# Side-chain substitutions in a minibinder against a Nitrospirales SprT-like domain-containing protein

The target was a SprT-like domain-containing protein from Nitrospirales.

Target sequence: MRGTISQMKYDDFVYTRMMQAKKTKRLETMLRDAIRHFPELHGESISVGYTKRLGEAEIRRLLIRLNPRKLSYYVIGHELTHLVQGLKDRLGDHAIPKGEIACDIWTIARSDLFLDEPPGYLDVGRRVLLNWTSHRNRVRSLCIEAIEKRKIRRTYIQWLTAEIRSSSQ

Starting minibinder: MLPIEVIDTPKYRVYLTEHFNDDKKLIGYRVTIFRNDGSLDSEEGEKLAEIDLDGIFDYDKAKYIAKKIASLLE

Co-folded model of the target and the binder:
């Protein structure tokens, strides 16, 4: 058995040439914090590149791209969750469904660390979006419940968005 | 964002992504064409075109269309 799962592999990212030049201590700290919540990526060599946009992932390359000037734990978590979506065969029943909405749901459910911004793809409604701090913990609880409901119904996203909207009143 | 396909030609980088409307509802796919600078980073990729594949929900069909578009750029 290796020691703690949080050892060298979780703290060792491979930065692209441009990200080597643009990375900051803050970015490195946030990546280190975020990866501890992704035991599925243990033993993987994750590349981190640069983008002017919000964030991207390339599963085939185990690559995420980030914008250091628009950085958040949510964005980091969302892109790392995409890499986990690529581990479908290894994860079996614990696989994360493909798609951006599922990526948001699993990111939010994973840890309250990833709640520093509202989700970009999951529809939480305008009221929740504008008052995210007040609603985010409940949204996370509903995302956790939605993951369980998916085991018995395919319309779990429809259920989730209805619950978020009805209870935000 | 997850580009479902990333197809590089010498001059272009072609993305296939899910396409969402303003109400965050999935309405299809989108093919986006960028200038290819050969980098693993997205700094200068000028967006040259967007092609909306609204109403297409079949992943394999969207993937085929993206590959066909990319083949025409060579």
């Amino acid at each position: 058995m290796r020691g703690t799962i949080s050892q060298m592999k979780y703290d060792d990212f491979v930065y692209t040439r441009m990200m080597q030049a643009k990375k900051t201590k803050r970015l490195e700290t946030m990546l280190r914090d975020a990866i501890r919540h992704f035991p599925e990526l243990h033993g993987e060599s994750i590349s981190v590149g640069y983008t002017k946009r919000l964030g991207e992932a390339e599963i085939r390359r185990l690559l995420i791209r980030l914008n250091p000037r628009k950085l958040s734990y949510y964005v980091i978590g969302h892109e790392l969750t995409h890499l986990v979506q690529g581990l479908k065969d290894r994860l079996g029943d614990h696989a994360i469904p493909k798609g951006e909405i599922a990526c948001d749901i699993w990111t939010i459910a994973r840890s309250d660390l990833f709640l520093d911004e509202p989700p970009g793809y999951l529809d939480v409604g305008r009221r929740v979006l504008l008052n995210w701090t007040s609603h985010r913990n409940r949204v996370r609880s509903l995302c956790i419940e939605a993951i369980e409901k998916r085991k018995i119904r395919r319309t779990y996203i429809q259920w989730l968005t209805a619950e978020i909207r009805s209870s935000s009143q | 964002m997850l580009p479902i396909e990333v197809i590089d030609t010498p001059k272009y980088r072609v993305y296939l992504t899910e396409h969402f409307n303003d109400d965050k509802k999935l309405i299809g796919y989108r093919v986006t064409i960028f200038r290819n600078d050969g980098s693993l980073d997205s700094e200068e990729g000028e967006k040259l075109a967007e092609i909306d594949l609204d109403g297409i929900f079949d992943y394999d069909k969207a993937k085929y269309i993206a590959k066909k578009i990319a083949s025409l750029l060579e």

All structures were computed rather than measured, so every effect on binding described here is a prediction.

## 1. Mutant R13K

R13K, in the binder's second strand, was predicted to leave binding essentially unchanged. Arg13 lay close to the target's Arg65, and lysine kept a positive charge in the same place, so any repulsion presumably persisted. The starting design remained the parent.

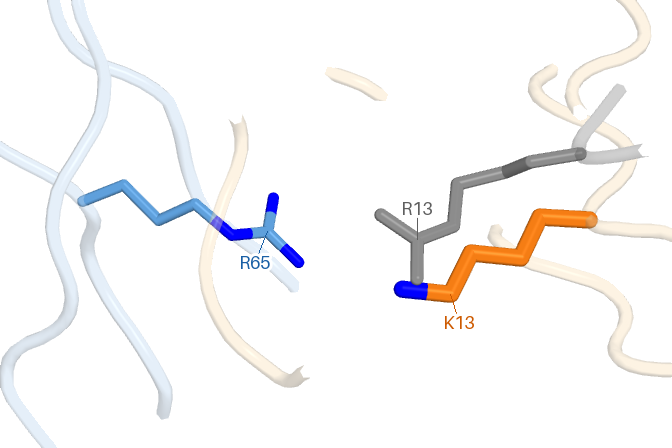
R13K beside target Arg65, with the old side chain in gray, the new one in orange and target residues in blue. In every panel, a dashed line is a polar contact in that particular model; some don't hold up in repeat predictions, and the text doesn't count them.

## 2. Mutant L2M/E43R

The loop substitutions L2M and E43R were together predicted to strengthen binding. Like leucine, Met2 packed against the target's Ala57, Ile59 and His82 and hydrogen-bonded to Glu100 through its backbone. Arg43 still touched target Met18 but lost the glutamate's contact with Tyr50. Elsewhere, binder Glu46 gained a salt bridge to target Arg53, and binder Tyr15 a hydrogen bond to target Glu58. These indirect changes may have helped, but neither substitution could be credited alone. The mutant became the parent.

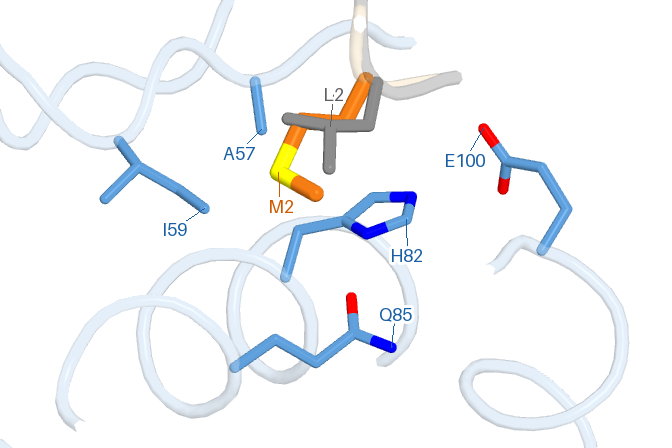
L2M with target Ala57, Ile59, His82, Gln85 and Glu100.

## 3. Mutant P3F/Y59E

Combining P3F in the N-terminal loop with Y59E in the first helix was predicted to strengthen binding. Pro3 had only grazed target Ala57, whereas Phe3 formed a backbone hydrogen bond with it and lay against Glu56 and Glu58. Proline lacks an amide hydrogen, so replacing it plausibly improved pairing with this target strand. Binder Tyr59 had made no lasting contact, but glutamate formed a salt bridge with target Lys98. Either change could have contributed, and both were carried forward.

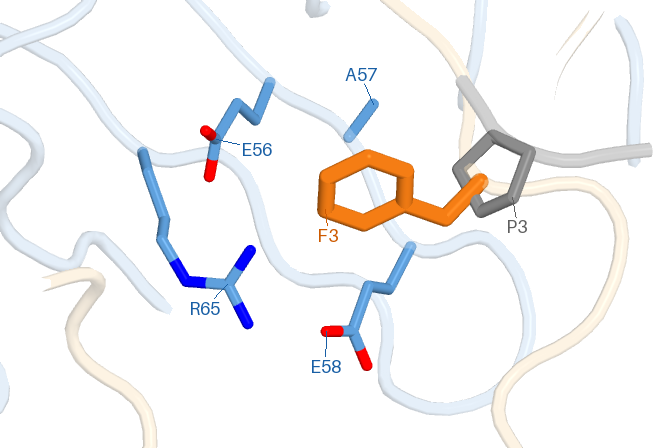
P3F with target Glu56, Ala57, Glu58 and Arg65.

## 4. Mutant R43E

Reverting binder position 43 with R43E made no appreciable difference to predicted binding. Glutamate kept the contact with target Met18 and recovered the one with Tyr50. Since opposite charges performed alike, charge seemed to matter little at this loop position. The parent kept Arg43.

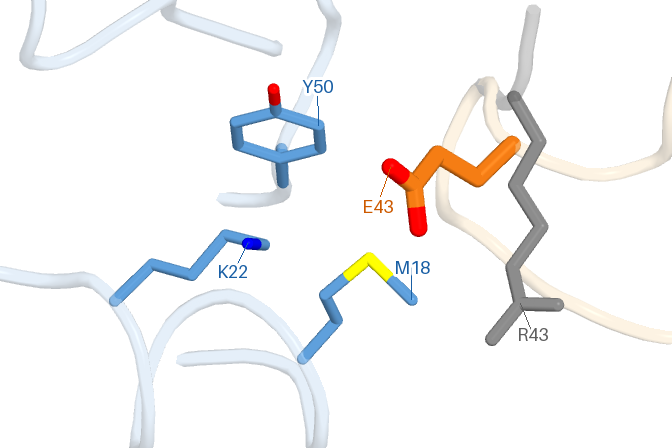
R43E with target Met18, Lys22 and Tyr50.

## 5. Mutant F3E/E5Y

F3E with E5Y was predicted to weaken binding greatly. Glu3 kept the backbone bond to target Ala57 and gained a salt bridge to Arg65, but brought negative charge close to Glu56 and Glu58. In the binder's first strand, Tyr5 scarcely reached target Arg60, with which glutamate had formed a salt bridge. The bridge from binder Asp8 to target Arg61 also disappeared. Repulsion and lost charge pairing probably both played a part, and the mutant was discarded.

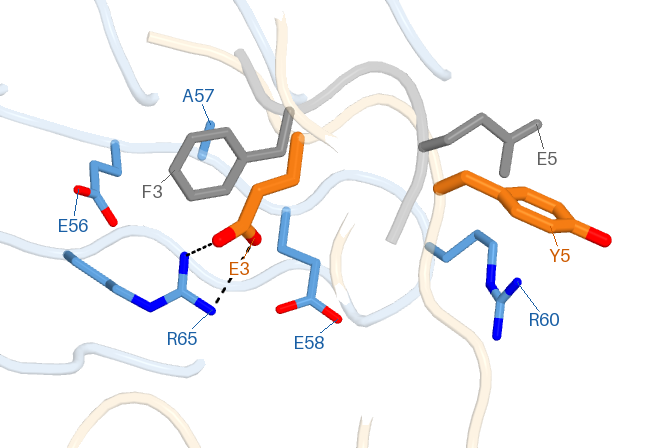
F3E and E5Y with target Glu56, Ala57, Glu58, Arg60 and Arg65.

## 6. Mutant F20M/D23E

Binding was predicted to weaken sharply with F20M and D23E. Phe20, in the binder's second strand, had packed against the target's Glu100, Ile101 and Tyr121, and methionine no longer reached Ile101. In the adjoining loop, Glu23 lost the aspartate's marginal contact with target Asp123, while binder Lys24 lost its hydrogen bond to the backbone of target Pro119. Removal of the ring seemed the likelier cause, although the pair did not isolate it. Neither substitution was kept.

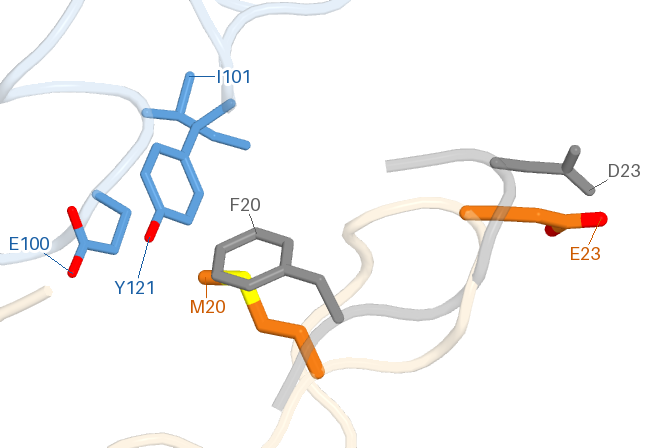
F20M and D23E with target Glu100, Ile101 and Tyr121.

## 7. Mutant M2L

Restoring leucine with M2L was predicted to strengthen binding. In the parent, Met2 touched target Ile59 and His82 but no longer Ala57. Leu2 packed against all of them and added a backbone hydrogen bond to His82 alongside the existing one to Glu100. Its branched, less flexible side chain may have seated the N-terminus better. This suggested that methionine had not driven the gain in mutant 2, although the surrounding sequence had since changed. The mutant became the parent.

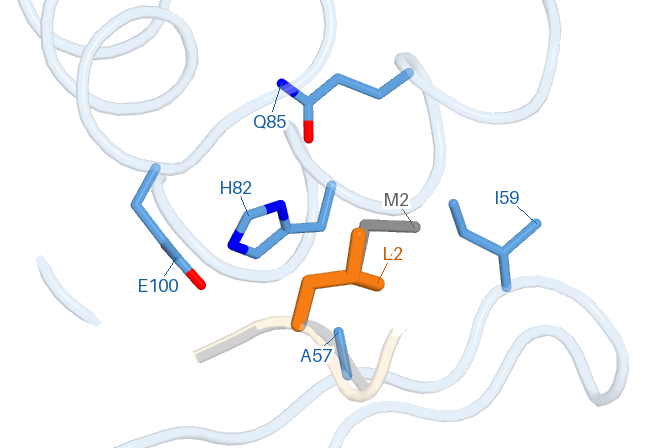
M2L with target Ala57, Ile59, His82, Gln85 and Glu100.

## 8. Mutant F3Y

With F3Y, predicted binding stayed about the same. Tyrosine preserved the packing on target Glu56 and Glu58 and the backbone bond to Ala57, and added a hydrogen bond to Glu56. An exposed hydroxyl trades bonds with water for any it makes with protein, which may explain the lack of benefit. Phe3 was retained.

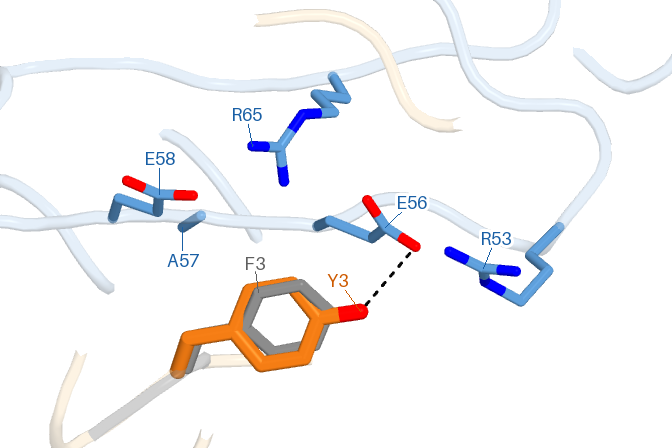
F3Y with target Arg53, Glu56, Ala57, Glu58 and Arg65.

## 9. Mutant F3V/S42L

The pair F3V and S42L was predicted to weaken binding. Val3 touched the same target residues as phenylalanine, though with a smaller side chain. In the loop after the binder's third strand, Leu42 replaced serine's hydrogen bond to target Arg53 with packing, kept the backbone bond to Tyr50 and added one to Lys52. The contacts offered no clear explanation, though reduced surface at position 3 was a possibility. The parent was unchanged.

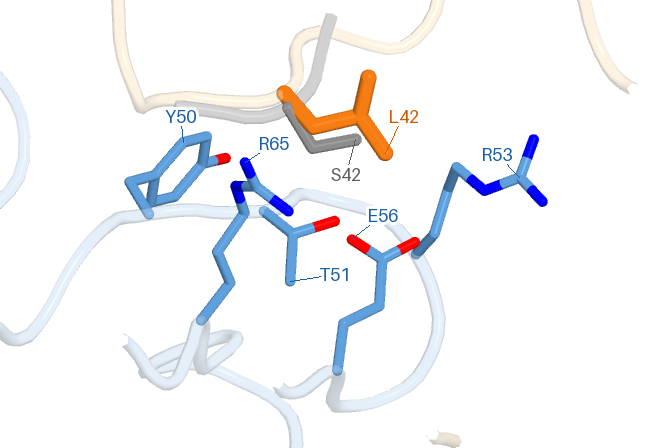
S42L with target Tyr50, Thr51, Arg53, Glu56 and Arg65.

## 10. Mutant F3Y/S42G

Pairing F3Y with S42G had little effect on predicted binding. Tyr3 hydrogen-bonded to target Arg53 and Glu56. Gly42 gave up serine's contacts with target Thr51 and Arg53 but kept the backbone bond to Tyr50. Since F3Y alone had also been neutral, the serine side chain appeared dispensable, at least alongside Tyr3. The mutant was not adopted.

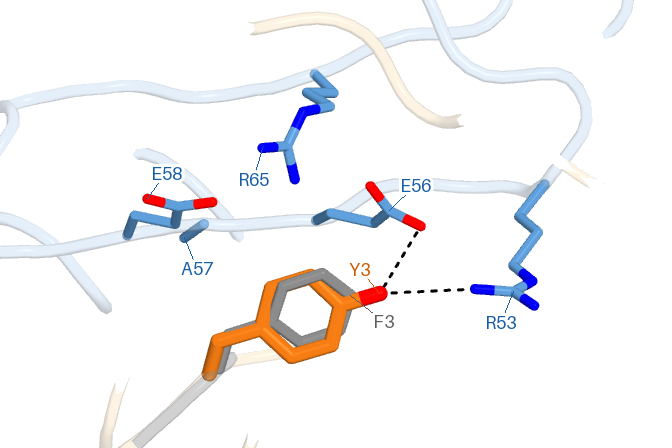
F3Y with target Arg53, Glu56, Ala57, Glu58 and Arg65.

## 11. Mutant S42I/E44D

S42I and E44D, in the same binder loop, were predicted to be neutral for binding. Ile42 lost the hydrogen bond to target Arg53, but packed against Thr51 and Arg65 and made backbone bonds with Tyr50 and Lys52. Asp44 touched target Lys52, as glutamate had. The loop evidently accommodated a branched side chain without profiting from it, and the parent stood.

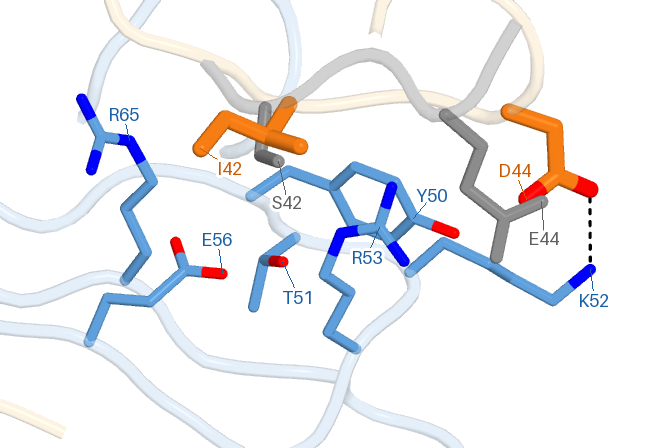
S42I and E44D with target Tyr50, Thr51, Lys52, Arg53, Glu56 and Arg65.

## 12. Mutant E44D

On its own, E44D likewise left predicted binding much as it was. Glu44 had simply rested against target Lys52, whereas the shorter aspartate formed salt bridges with Lys52 and Arg53. Ion pairs between flexible loops often contribute little, which may have been the case here. Glu44 was kept.

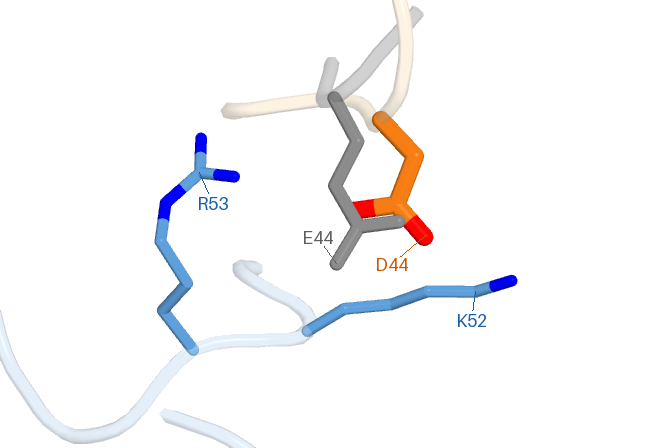
E44D with target Lys52 and Arg53.

## 13. Mutant F20K

F20K was predicted to weaken binding severely. Lysine lost the contact with target Ile101 and only brushed Glu100 and Tyr121, despite carrying a charge complementary to the glutamate. The binder shifted on the target, Leu2 lost its backbone bond to target His82, and Glu18 lost its bond to the backbone of target Glu100. Taken with mutant 6, this suggested that the site needed a broad, rigid, nonpolar group that neither flexible chain supplied. Phe20 stayed in place.

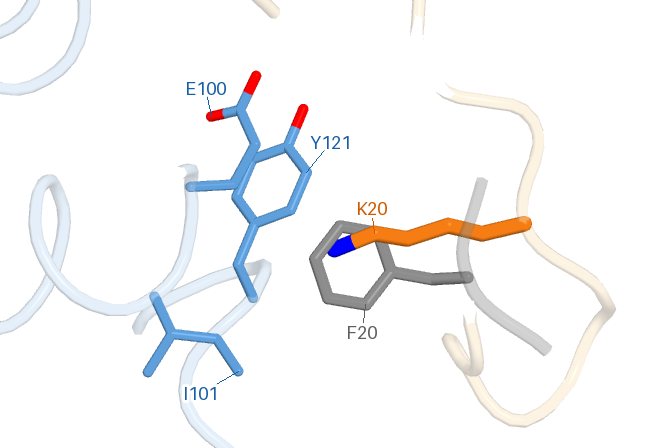
F20K with target Glu100, Ile101 and Tyr121.

## 14. Mutant F34Y/S42L

No real change in binding was predicted for F34Y with S42L. Phe34, in the binder's third strand, had hardly touched target Arg53, and tyrosine formed a hydrogen bond with it. Leu42 lost serine's bond to that arginine and packed against Arg65, keeping the backbone bond to Tyr50. Tolerance of leucine here pointed toward F3V as the liability in mutant 9, unless Tyr34 was compensating. Neither substitution was carried forward.

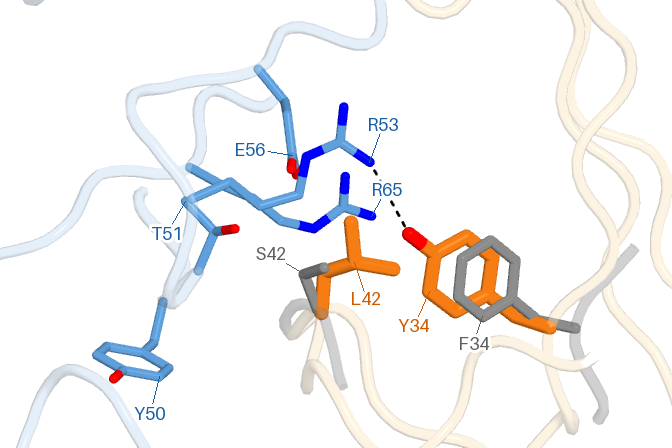
S42L and F34Y with target Tyr50, Thr51, Arg53, Glu56 and Arg65.

## 15. Mutant D23N/E44D

The loop substitutions D23N and E44D left predicted binding about level with the parent, which was retained. Asn23 was as peripheral to target Asp123 as aspartate had been, so removing the charge apparently relieved little repulsion. Asp44 merely grazed target Lys52, suggesting that its salt bridges in mutant 12 were not robust.

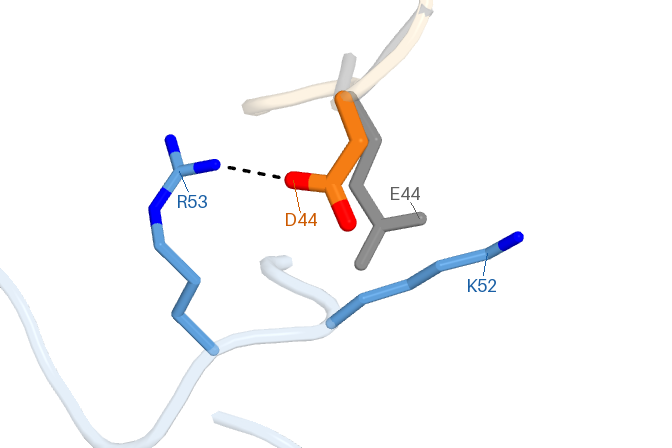
E44D with target Lys52 and Arg53.

## 16. Mutant S42D

S42D was predicted neither to strengthen nor to weaken binding appreciably. Aspartate turned serine's hydrogen bond with target Arg53 into a salt bridge and hydrogen-bonded to Thr51, but also approached the like-charged Glu56. These effects may have cancelled. As with every residue tried at this position, the backbone bond to target Tyr50 survived. The parent kept Ser42.

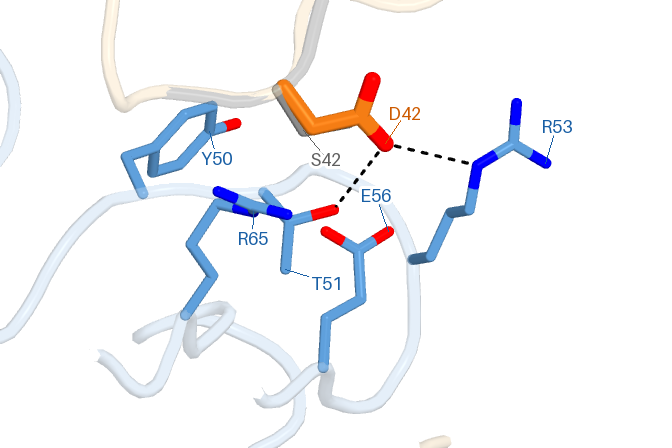
S42D with target Tyr50, Thr51, Arg53, Glu56 and Arg65.

## 17. Mutant E18T

E18T, in the binder's second strand, was predicted to weaken binding substantially. Glu18 had packed against target Gly99 and hydrogen-bonded to the backbone of Glu100, despite lying near that residue's negative charge. Threonine, apparently too short, made only glancing contact with Glu100, and binder Leu2 and Leu40 also lost some packing. The glutamate's hold on the target backbone thus seemed to outweigh any repulsion, and it was retained.

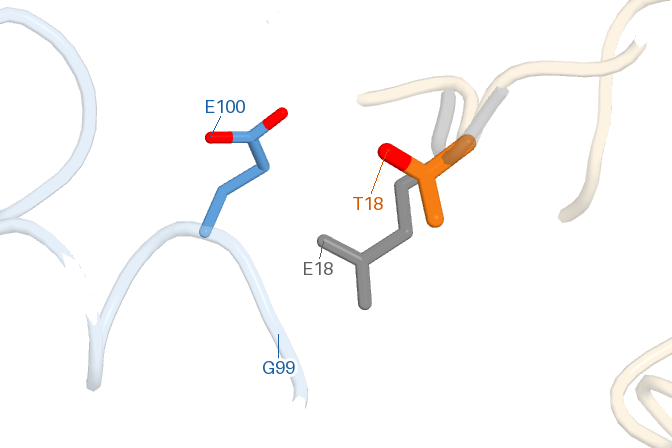
E18T with target Gly99 and Glu100.

## 18. Mutant E18K/E59D

E18K together with E59D was predicted to weaken binding drastically. The complex could not be modelled with confidence, so no new contacts could be assigned. Lysine could not have accepted a backbone hydrogen bond from target Glu100 as glutamate can, and the shorter Asp59 may have reached target Lys98 less easily. Mutant 17 made position 18 the stronger suspect, but the effects were not separated. The mutant was rejected.

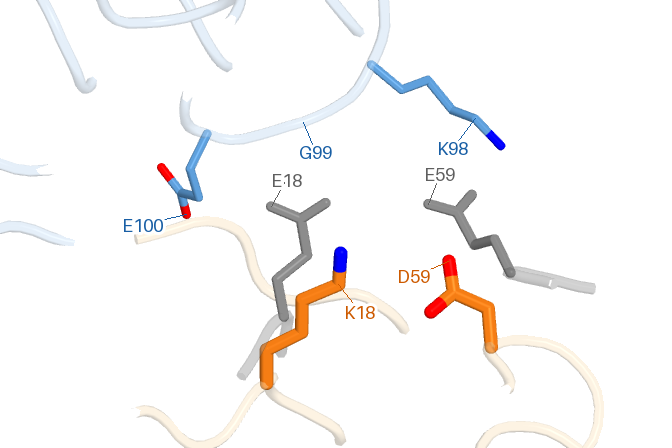
E18K and E59D with target Lys98, Gly99 and Glu100.

## The best design and what the predictions favor

Mutant 7 was the best design overall. It differed from the start by P3F, E43R and Y59E, had a confidently modelled interface and was predicted to bind far more strongly.

Final sequence: MLFIEVIDTPKYRVYLTEHFNDDKKLIGYRVTIFRNDGSLDSREGEKLAEIDLDGIFDEDKAKYIAKKIASLLE

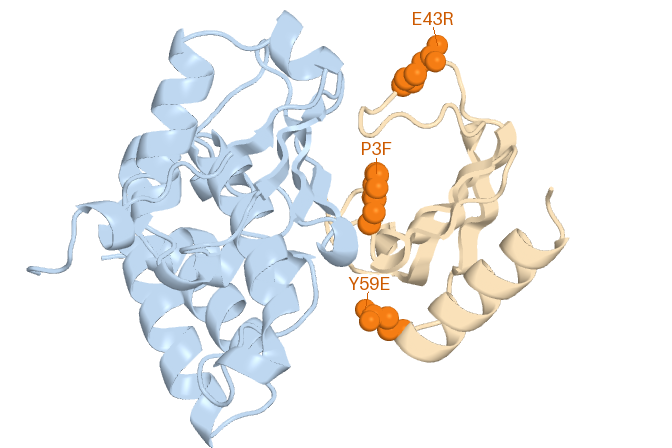
The final complex, with the target in pale blue, the binder in pale orange and side chains that differ from the start as orange spheres.

The predictions favored a binder N-terminus paired with the target backbone at Gly55 and Ala57, with leucine at position 2 against target Ala57, Ile59 and His82. At position 3, phenylalanine or tyrosine suited the surface formed by target Glu56 and Glu58. In the second strand, they favored glutamate at position 18 to reach the backbone of target Glu100, and phenylalanine at position 20 against target Ile101 and Tyr121. Acidic residues at binder positions 5, 8 and 59 complemented target Arg60, Arg61 and Lys98, although none was tested alone.

Binder Lys24, Leu40 and Asp41 also contributed contacts but were never varied. Position 42 held target Tyr50 through its backbone and, like positions 43 and 44, tolerated different side chains, with extra polar contacts there bringing no predicted gain on their own. The clearest changes to avoid were shortening Glu18 and replacing the Phe20 ring with a flexible or charged chain. Paired substitutions also cautioned against a small or acidic residue at position 3, loss of the acid at position 5 and charge reversal at position 18.